# Fitting a minibinder to an acid-rimmed surface of a MerR-type protein

This site asks a binder to cover a patch of aromatic and aliphatic side chains bordered by glutamates. Oily groups must be shielded from water while the nearby charges stay solvated or find partners. The target is an HTH merR-type domain-containing protein from Lachnospiraceae, possibly just one domain of it, and the binder is a 75-residue helical minibinder.

Target sequence: MKTSEISKIVGISKRTLQFYDDEGMIKVERSENNYRLYDERTLETLWEIIIYKEMGMKIGEIKQLLEMNENEKKEFYRAYIELIEEKIKKLKSHKKFISLIIEKGLPQMPDKNSEGTYKSRLAELCGKSNDLFIN

Starting binder: GWEEIKRYARKILDLAYDIEDEDEGLSLIFYAGLEAVAAAKKAGADEEVTTRIARLFFEILQEYKRLRRERERRQ

Modelled complex:
């Protein structure tokens, strides 16, 4: 299959497919006329790339993960679940914090003479909001 | 060797622990594990060794989460 044909199947632009080839993320054979030819193995790799992108992985992470065996991948899948769980926890904390803002208004700005930074003081306030809504 | 990889993992854990944003610390450990496996493969390590490296970095990531929870409870 030529680049335009594969692009329609996978829903990835020709520019992006060429980028993946240039980065060595997919293996693309050449015809006798030097056109790029995509085969079934390439489709399987593109399917894997699409899955990892949907999970939010970065290109550098995907590129390295593609080179791994199944046992190595399983360890990184387990690790990625932990990253996702922490993101869920943080989003739940923000949801509760916004609910408090609706009810009570924005928290007062920290005293300029107090210890810590505005960012560190905000992190403390967000943590306390989680503690207030213990399930 | 293995001792060098363990020292690198310890260094990554220490660096992640000093990062204020926990998401950024987790991402550092995750990416460092990918880099360590890739480097070992390039150096000719077999699949048993590279799988052990991947597992080591998952364990470091879990230890990082434990250490962060402990720090938050003391504060």
């Amino acid at each position: 299959m030529k680049t335009s044909e594969i692009s329609k199947i996978v829903g990835i632009s020709k520019r992006t497919l060429q980028f993946y080839d240039d980065e060595g993320m997919i293996k693309v054979e050449r015809s006798e006329n030097n056109y790029r030819l995509y085969d079934e193995r390439t489709l399987e790799t593109l399917w894997e790339i699409i899955i990892y992108k949907e999970m939010g992985m970065k290109i550098g992470e995907i590129k390295q993960l593609l080179e791994m065996n199944e046992n190595e991948k399983k360890e990184f899948y387990r690790a990625y679940i932990e990253l996702i769980e922490e993101k869920i926890k943080k989003l739940k904390s923000h949801k509760k914090f916004i609910s408090l803002i609706i009810e009570k208004g924005l928290p007062q700005m920290p005293d300029k003479n107090s210890e810590g930074t505005y960012k560190s003081r905000l992190a403390e306030l967000c943590g306390k909001s989680n503690d207030l809504f213990i399930n | 060797g293995w001792e060098e990889i363990k020292r690198y993992a310890r260094k990554i854990l220490d660096l992640a622990y000093d990062i204020e944003d926990e998401d950024e610390g987790l991402s550092l450990i995750f990416y460092a594990g990918l880099e360590a496996v890739a480097a070992a493969k390039k150096a000719g390590a077999d699949e048993e060794v590279t799988t052990r490296i991947a597992r080591l970095f998952f364990e470091i990531l879990q230890e990082y989460k434990r250490l962060r929870r402990e720090r938050e409870r003391r504060q």

Every structure and every change in binding described here comes from computation, and none has been checked by measurement.

At the start, binder helix 2 lays Leu26, Phe30, Leu34 and Val37 across a patch that includes the target's Met68, Phe76, Tyr80 and Leu83. Helix 3 runs alongside, pairing Arg55 and Lys65 with target glutamates. At each step, a script chooses replacements and applies them to the running best, initially the starting binder.

## The hydrophobic middle

Would the Leu34Arg/Thr50Ile variant be a stronger or a weaker candidate for binding the target?

Much weaker, by prediction. Binder Leu34 normally rests against the target's Met68 and Phe76, while binder Thr50 hydrogen-bonds to target Glu72. The variant cannot be placed reliably, so its contacts are unknown. Putting a charge on the oily patch and removing a bonding hydroxyl are both plausible costs.

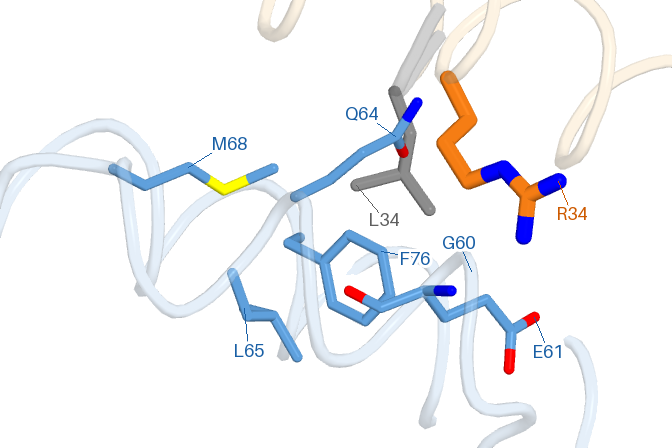
Leu34Arg near target Glu61, Gln64, Met68 and Phe76, with the old side chain gray, the new one orange and target residues blue. The close-ups each come from a single predicted structure, whose polar contacts are dashed; a bond that most other predictions lack is treated as absent in the text.

True or false: compared with the running best, Phe30Trp/Lys41Ala/Thr51Leu changes binding very little?

False; predicted binding deteriorates. Binder Trp30 keeps the phenylalanine's partners, reaches target Met57 and hydrogen-bonds to the backbone of target Phe76. Binder Leu51 adds contact with target Glu72. Ala41, however, gives up the lysine's salt bridge to that glutamate and its contact with target Met68, which may outweigh the additions.

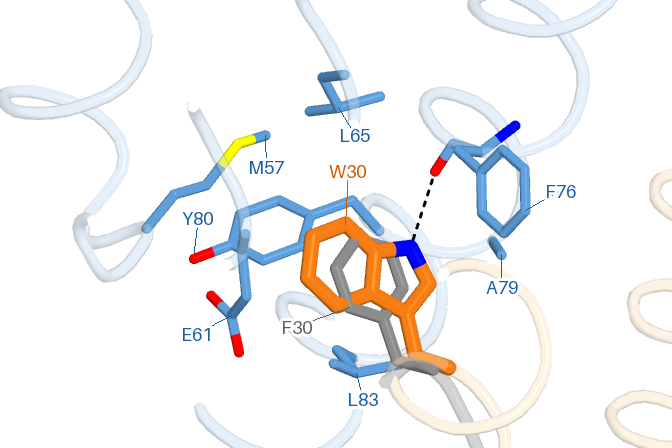
Phe30Trp among target Met57, Phe76, Tyr80 and Leu83.

Tighter or looser binding after Leu34Arg/Phe58Tyr?

Far looser, as modelled, with no trustworthy arrangement of the two chains. Binder Phe58 ordinarily lies on target Arg78 and Ala79, and tyrosine adds only a hydroxyl. The arginine at binder position 34, shared with the first step, is the likelier culprit, though it is not tested alone.

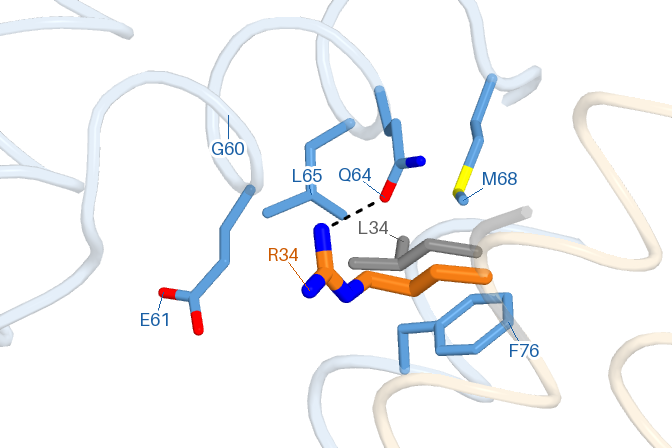
Leu34Arg beside target Gln64, Leu65, Met68 and Phe76.

What is the predicted consequence of Phe30Tyr/Tyr31Gln/Ala54Ile for target engagement?

Probably much weaker engagement. Binder Tyr30 keeps the same neighbours but brings a hydroxyl into mostly oily surroundings, and Gln31 gains a hydrogen bond to target Glu61. The bulkier Ile54 reaches target Glu72, while the adjacent binder Arg55 loses its salt bridge to target Glu75. Crowding between the helices or a buried hydroxyl could explain the drop, despite new hydrogen bonds elsewhere.

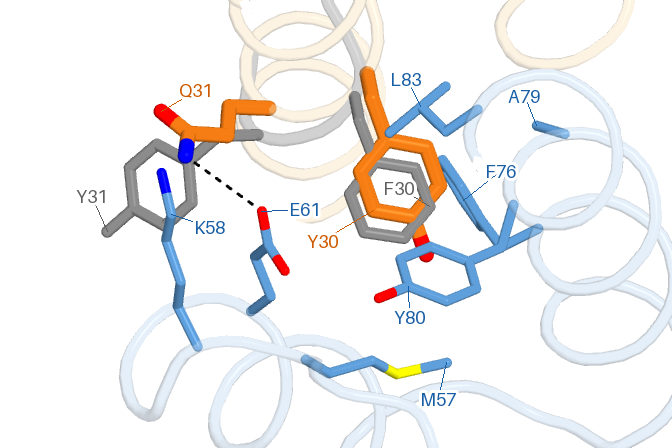
Phe30Tyr/Tyr31Gln with target Glu61, Phe76, Tyr80 and Leu83.

## Helix 2 and the edges of the patch

Will the target be bound less tightly after Glu22His/Leu26Ile/Ser27Trp?

Yes, less tightly in the prediction. Binder His22 turns a like-charge encounter with target Glu86 into a hydrogen bond, and Ile26 retains the leucine's partners. Trp27 spreads over target Glu61, Tyr80 and Leu83, where serine only grazed Leu83. These contacts look favourable and do not explain the loss.

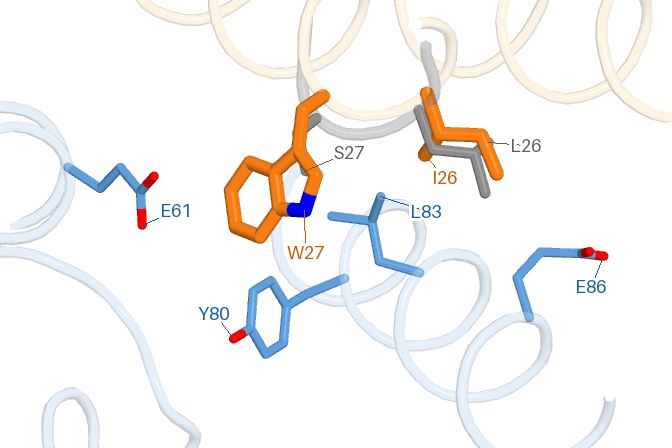
Leu26Ile/Ser27Trp facing target Glu61, Tyr80, Leu83 and Glu86.

Should I expect Asp23Glu/Leu26Met to leave binding intact, or change it?

Leave it about intact, as computed. Binder Glu23 preserves the salt bridge to target Lys90 and also touches Lys87. Binder Met26 still covers target Leu83 and Glu86 and extends to Glu82. Longer side chains of similar chemistry seem tolerated without benefit, and the starting binder remains the running best.

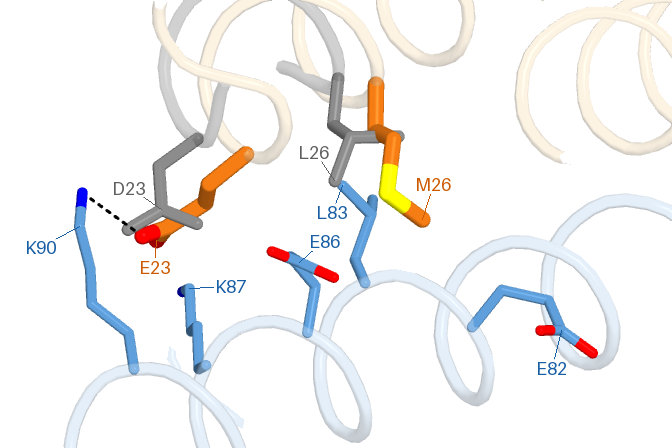
Asp23Glu/Leu26Met with target Glu82, Leu83, Glu86, Lys87 and Lys90.

Would Asp23Ser/Glu24Asp/Ala38Ile make a stronger or a weaker candidate?

Stronger, the prediction suggests, and it becomes the running best. Binder Ala38 hardly reaches the target, whereas isoleucine settles against its Gln64, Glu67 and Met68. Binder Ser23 forfeits a salt bridge to target Lys90 but removes a negative charge near Glu86, and neither acid at binder position 24 makes lasting contact. Better filling and less repulsion may both contribute.

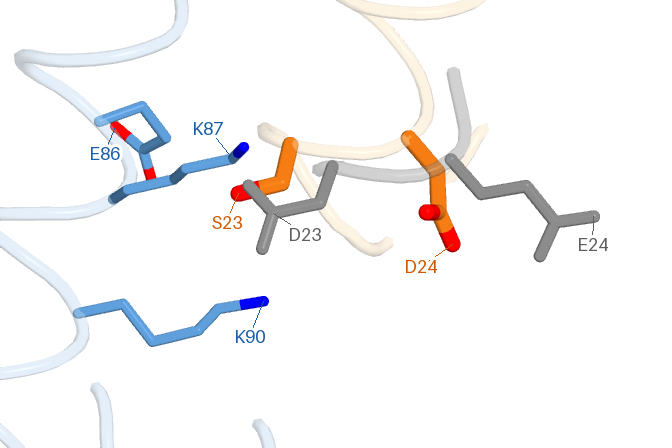
Asp23Ser/Glu24Asp shown with target Glu86, Lys87 and Lys90.

True or false: Ser23Arg/Phe30Leu/Tyr31Gln makes little difference to binding?

False; modelled binding deteriorates sharply. Binder Arg23 makes more contact than serine but brings a positive charge close to target Lys90, which loses its salt bridge with binder Asp21. The smaller Leu30 stays on the patch yet no longer reaches target Glu61, and Gln31 only skims the surface. Repulsion and the missing aromatic ring at position 30 are both reasonable suspects.

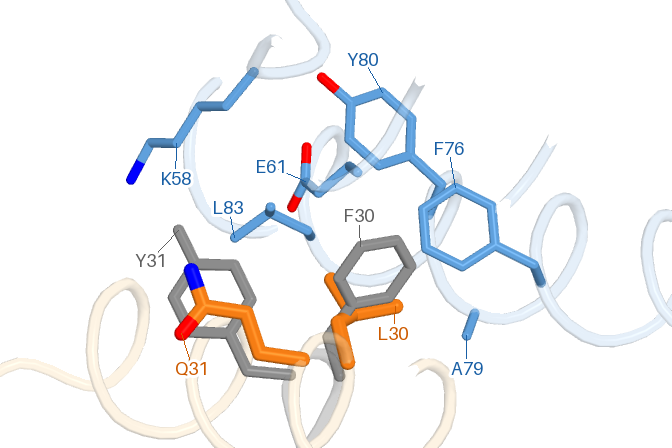
Phe30Leu/Tyr31Gln near target Lys58, Glu61, Phe76 and Tyr80.

## The flanks and their salt bridges

Tighter or looser binding after Asp21Gln/Ile38Leu/Phe58Tyr?

Looser, by prediction. In the binder's loop, Gln21 reduces the salt bridge with target Lys90 to a hydrogen bond. Binder Leu38 misses target Met68, suggesting that branching matters here as well as size. Tyr58 keeps the phenylalanine's partners, while binder Lys65 loses a salt bridge to target Glu85.

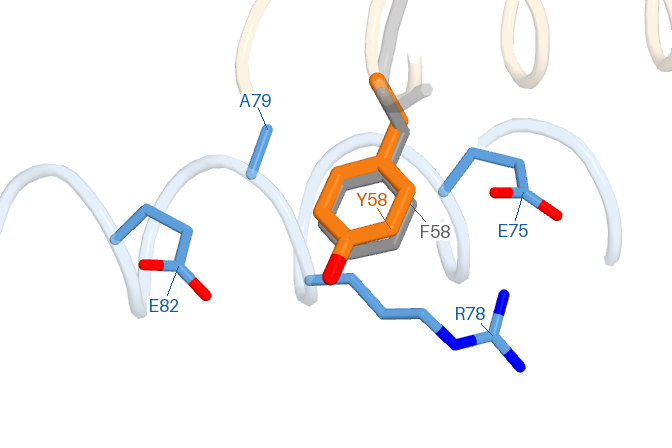
Phe58Tyr beside target Glu75, Arg78, Ala79 and Glu82.

What consequence is predicted for target engagement after Ser23Asp/Ile38Ser/Phe58Arg?

Probably weaker engagement. Binder Asp23 recovers its salt bridge to target Lys90, and Arg58 forms one with target Glu75. Ser38, though, is too short to keep the isoleucine's hold on target Gln64, Glu67 and Met68. Exposed charge pairs compete with water, so they may not repay the lost hydrophobic packing.

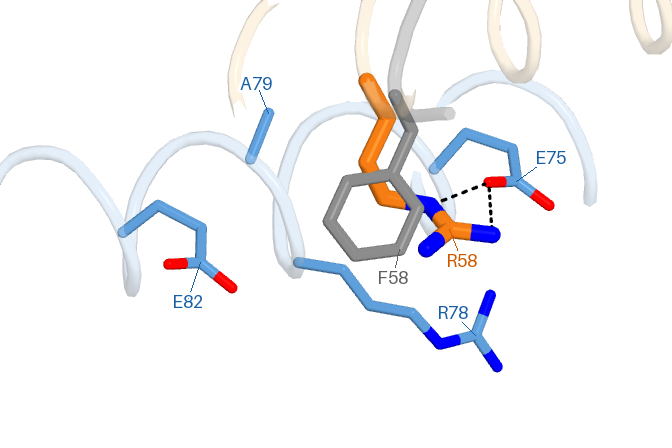
Phe58Arg with target Glu75, Arg78, Ala79 and Glu82.

Will the target be held less tightly after Ser27Ala/Lys41Glu/Lys65Arg?

Yes, far less tightly as computed, and no dependable complex emerges. Binder Ser27 has little contact to lose, and arginine keeps the positive charge that faces target Glu82 and Glu85. Suspicion therefore falls on binder position 41, where an acid would confront target Glu72, the lysine's former partner.

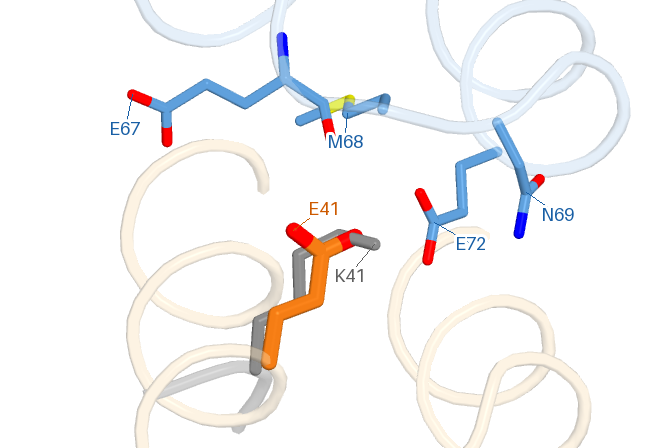
Lys41Glu near target Glu67, Met68, Asn69 and Glu72.

Should I expect Val37Tyr/Lys65Arg to preserve binding, or change it?

Change it, much for the worse, in a prediction that finds no reliable placement. Binder Val37 fits against target Met68 and Phe76, where a tyrosine ring may simply lack room. Lys65Arg looks conservative, but it also appears in the preceding step and cannot be cleared.

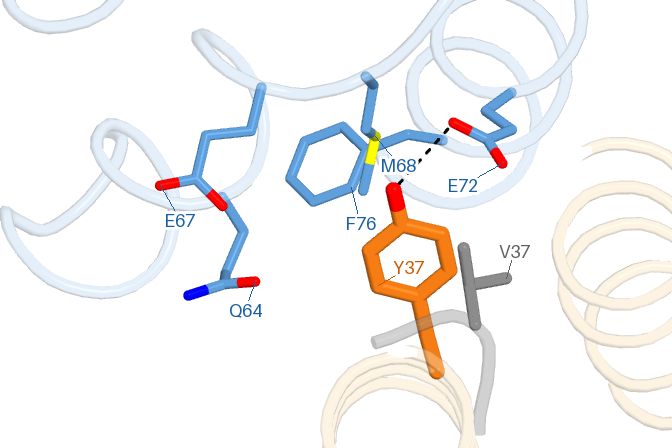
Val37Tyr beside target Gln64, Met68, Glu72 and Phe76.

## Along the paired helices

Would the Leu26Trp/Leu61Ile variant be a stronger or a weaker candidate?

Much weaker, it seems from the model. Binder Trp26 trades contact with target Glu86 for Tyr80, and binder Ile61 lets go of target Ala79. Binder Phe30 also loses target Leu83, and the salt bridge from binder Asp21 disappears. The altered shapes may unsettle the surrounding fit more than new peripheral contacts can offset.

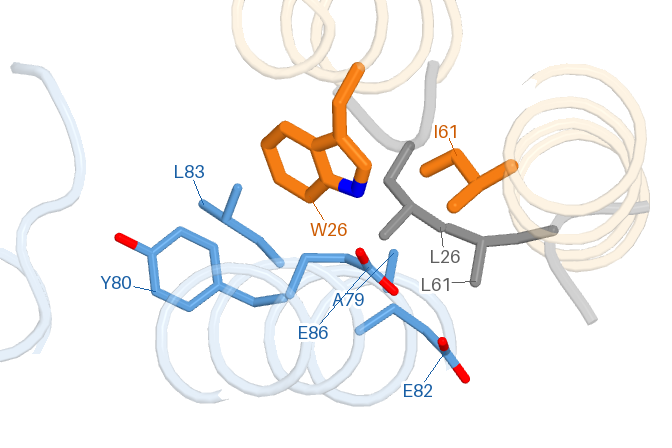
Leu26Trp/Leu61Ile around target Ala79, Tyr80, Glu82 and Leu83.

True or false: Ser27Ile/Leu34Arg/Glu47Asp changes binding very little?

False; predicted binding falls steeply. Binder Arg34 keeps the leucine's neighbours, adding a salt bridge to target Glu61 and a hydrogen bond to Gln64, but those may not pay for a charge beside the oily patch. Binder Ile38 loses target Met68, and binder Asp47 sits near the like-charged target Glu72. Ile27 stays as marginal as the serine it replaces.

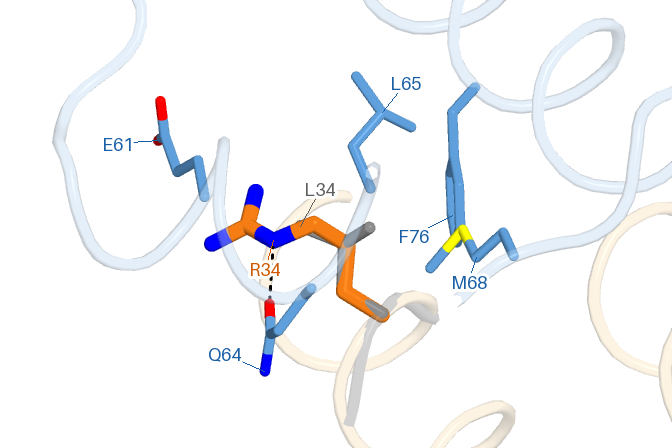
Leu34Arg among target Glu61, Gln64, Met68 and Phe76.

Tighter or looser binding after Glu20Ile/Leu61Met?

Looser, as computed. Binder Ile20 removes a like-charge approach to target Glu124, and Met61 keeps the leucine's contacts with target Ala79 and Glu82, so local contacts offer no explanation. The cost may be indirect: the binder's own Glu72 loses its salt bridge to target Lys89, and binder Ala54 and Lys65 shed some packing.

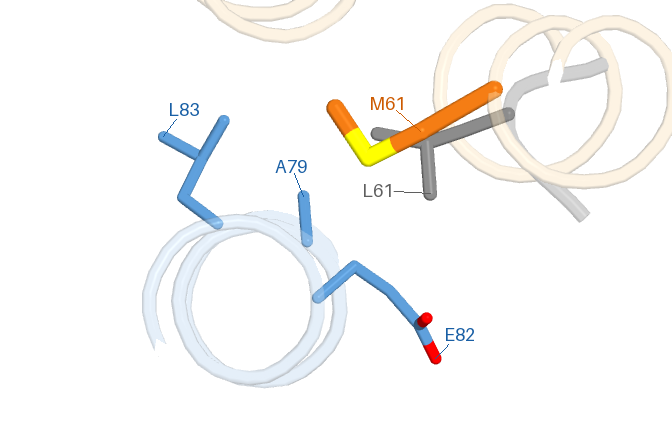
Leu61Met with target Ala79, Glu82 and Leu83.

What is Tyr31Lys/Glu35Asp predicted to do to target engagement?

Probably strengthen it, and both replacements join the running best. Binder Asp35 hydrogen-bonds to target Gln64, which the longer glutamate only brushes in the preceding design. Binder Lys31 replaces a tyrosine with no persistent contact and comes just within reach of target Glu61. It forms no salt bridge, but a positive charge may suit this acidic edge.

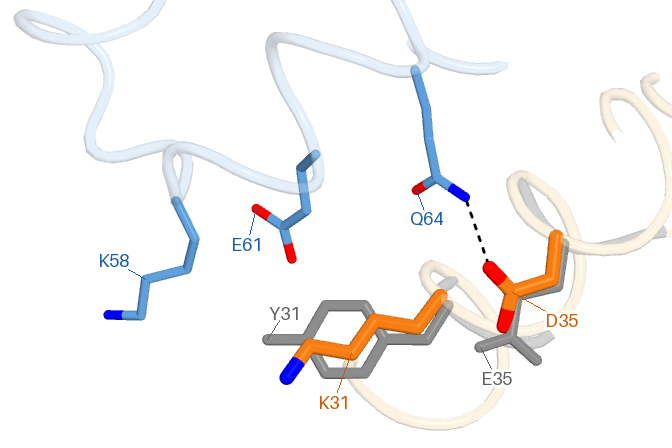
Tyr31Lys/Glu35Asp facing target Lys58, Glu61 and Gln64.

Will the target be bound less tightly after Leu26Met/Phe58Ser/Glu72Ala?

Yes, less tightly, by prediction. Binder Ser58 abandons the ring's contacts with target Arg78 and Ala79, and binder Ala72 cannot pair with target Lys89. Met26 again extends to target Glu82. Since that methionine appears tolerated alongside Asp23Glu, the two shortened side chains are likelier causes.

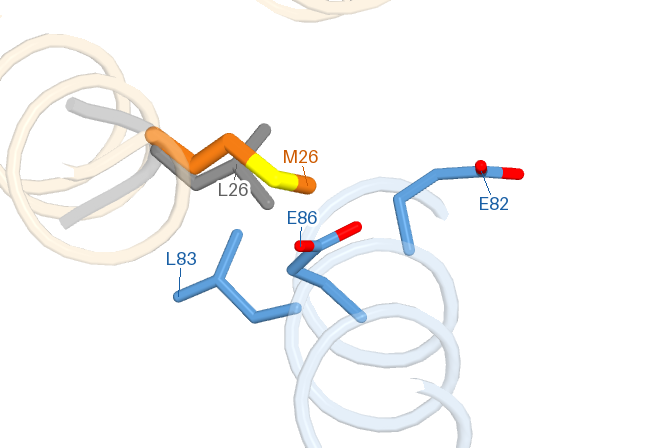
Leu26Met beside target Glu82, Leu83 and Glu86.

Should I expect Lys41Asn/Glu47Gln/Arg55Pro to leave binding intact, or change it?

Change it, with a large predicted loss. Binder Asn41 and Pro55 surrender the salt bridges to target Glu72 and Glu75, while position 47 has little contact to give up. Proline lacks the backbone hydrogen that a helix needs, and distortion of helix 3 could explain why binder Thr50 and Thr51 also lose contacts.

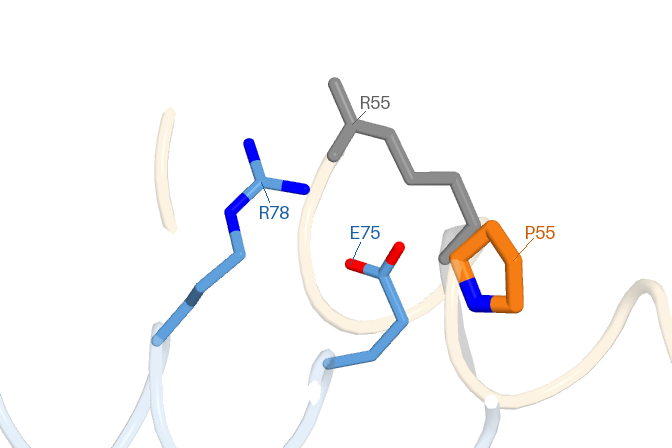
Arg55Pro near target Glu75 and Arg78.

Would Glu20Thr/Phe30Arg/Gly33Val give a stronger or a weaker candidate?

Much weaker, as modelled, with no credible bound arrangement. Arginine substitutes a charge for the binder ring that covers target Phe76, Ala79, Tyr80 and Leu83. Valine may crowd target Phe76, which binder Gly33 just reaches. Replacing binder Glu20, which rests on target Ser120, could also contribute.

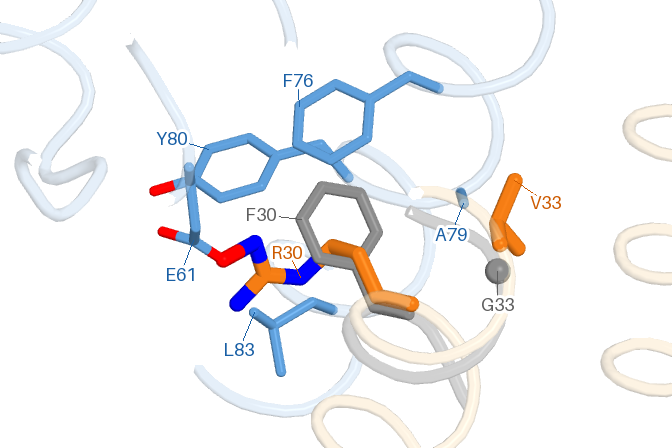
Phe30Arg/Gly33Val with target Phe76, Ala79, Tyr80 and Leu83.

## The interface as a whole

The overall best design carries Asp23Ser/Glu24Asp/Tyr31Lys/Glu35Asp/Ala38Ile. It is predicted to be a far better binder than the starting design, and its interface is modelled with confidence.

Final binder: GWEEIKRYARKILDLAYDIEDESDGLSLIFKAGLDAVIAAKKAGADEEVTTRIARLFFEILQEYKRLRRERERRQ

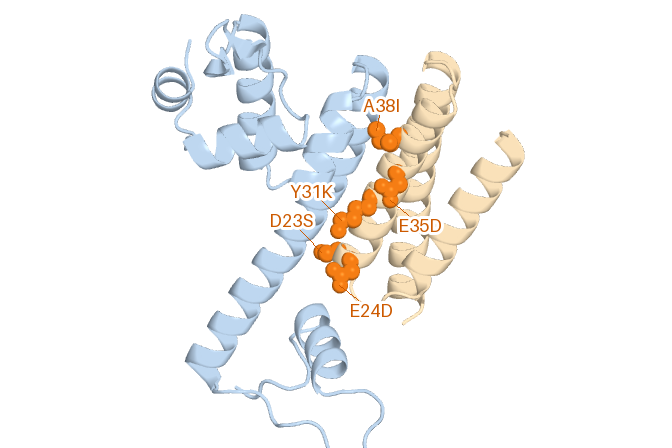
The whole final complex, with the target pale blue, the binder pale orange and side chains that differ from the start as orange spheres.

What does this target want from a binder? Because replacements always come in groups, the preferences at single positions are inferences. The predictions favour a well-fitted hydrophobic stripe on helix 2: leucine or perhaps methionine at 26, phenylalanine at 30, leucine at 34, compact valine at 37 and isoleucine at 38. Together these span the target from Leu83 to Met68. On binder helix 3, small Ala54, aromatic Phe58 and Leu61 widen the covered area.

Around that core, the predictions favour matched polar partners. Binder Lys41, Arg55 and Lys65 meet target Glu72, Glu75 and Glu82, while binder Asp21 and Glu72 meet target Lys90 and Lys89. Binder Asp35 and Thr50 hydrogen-bond to target Gln64 and Glu72, with a neutral serine at binder position 23 and a lysine at 31 along the margins.

They disfavour designs with arginine at binder position 30 or 34, added bulk at 33, 37 or 54, tryptophan along the stripe, no positive charge at 41, or proline within helix 3. Extra contacts alone are a poor guide: the designs predicted to improve keep the existing core and refine its edges.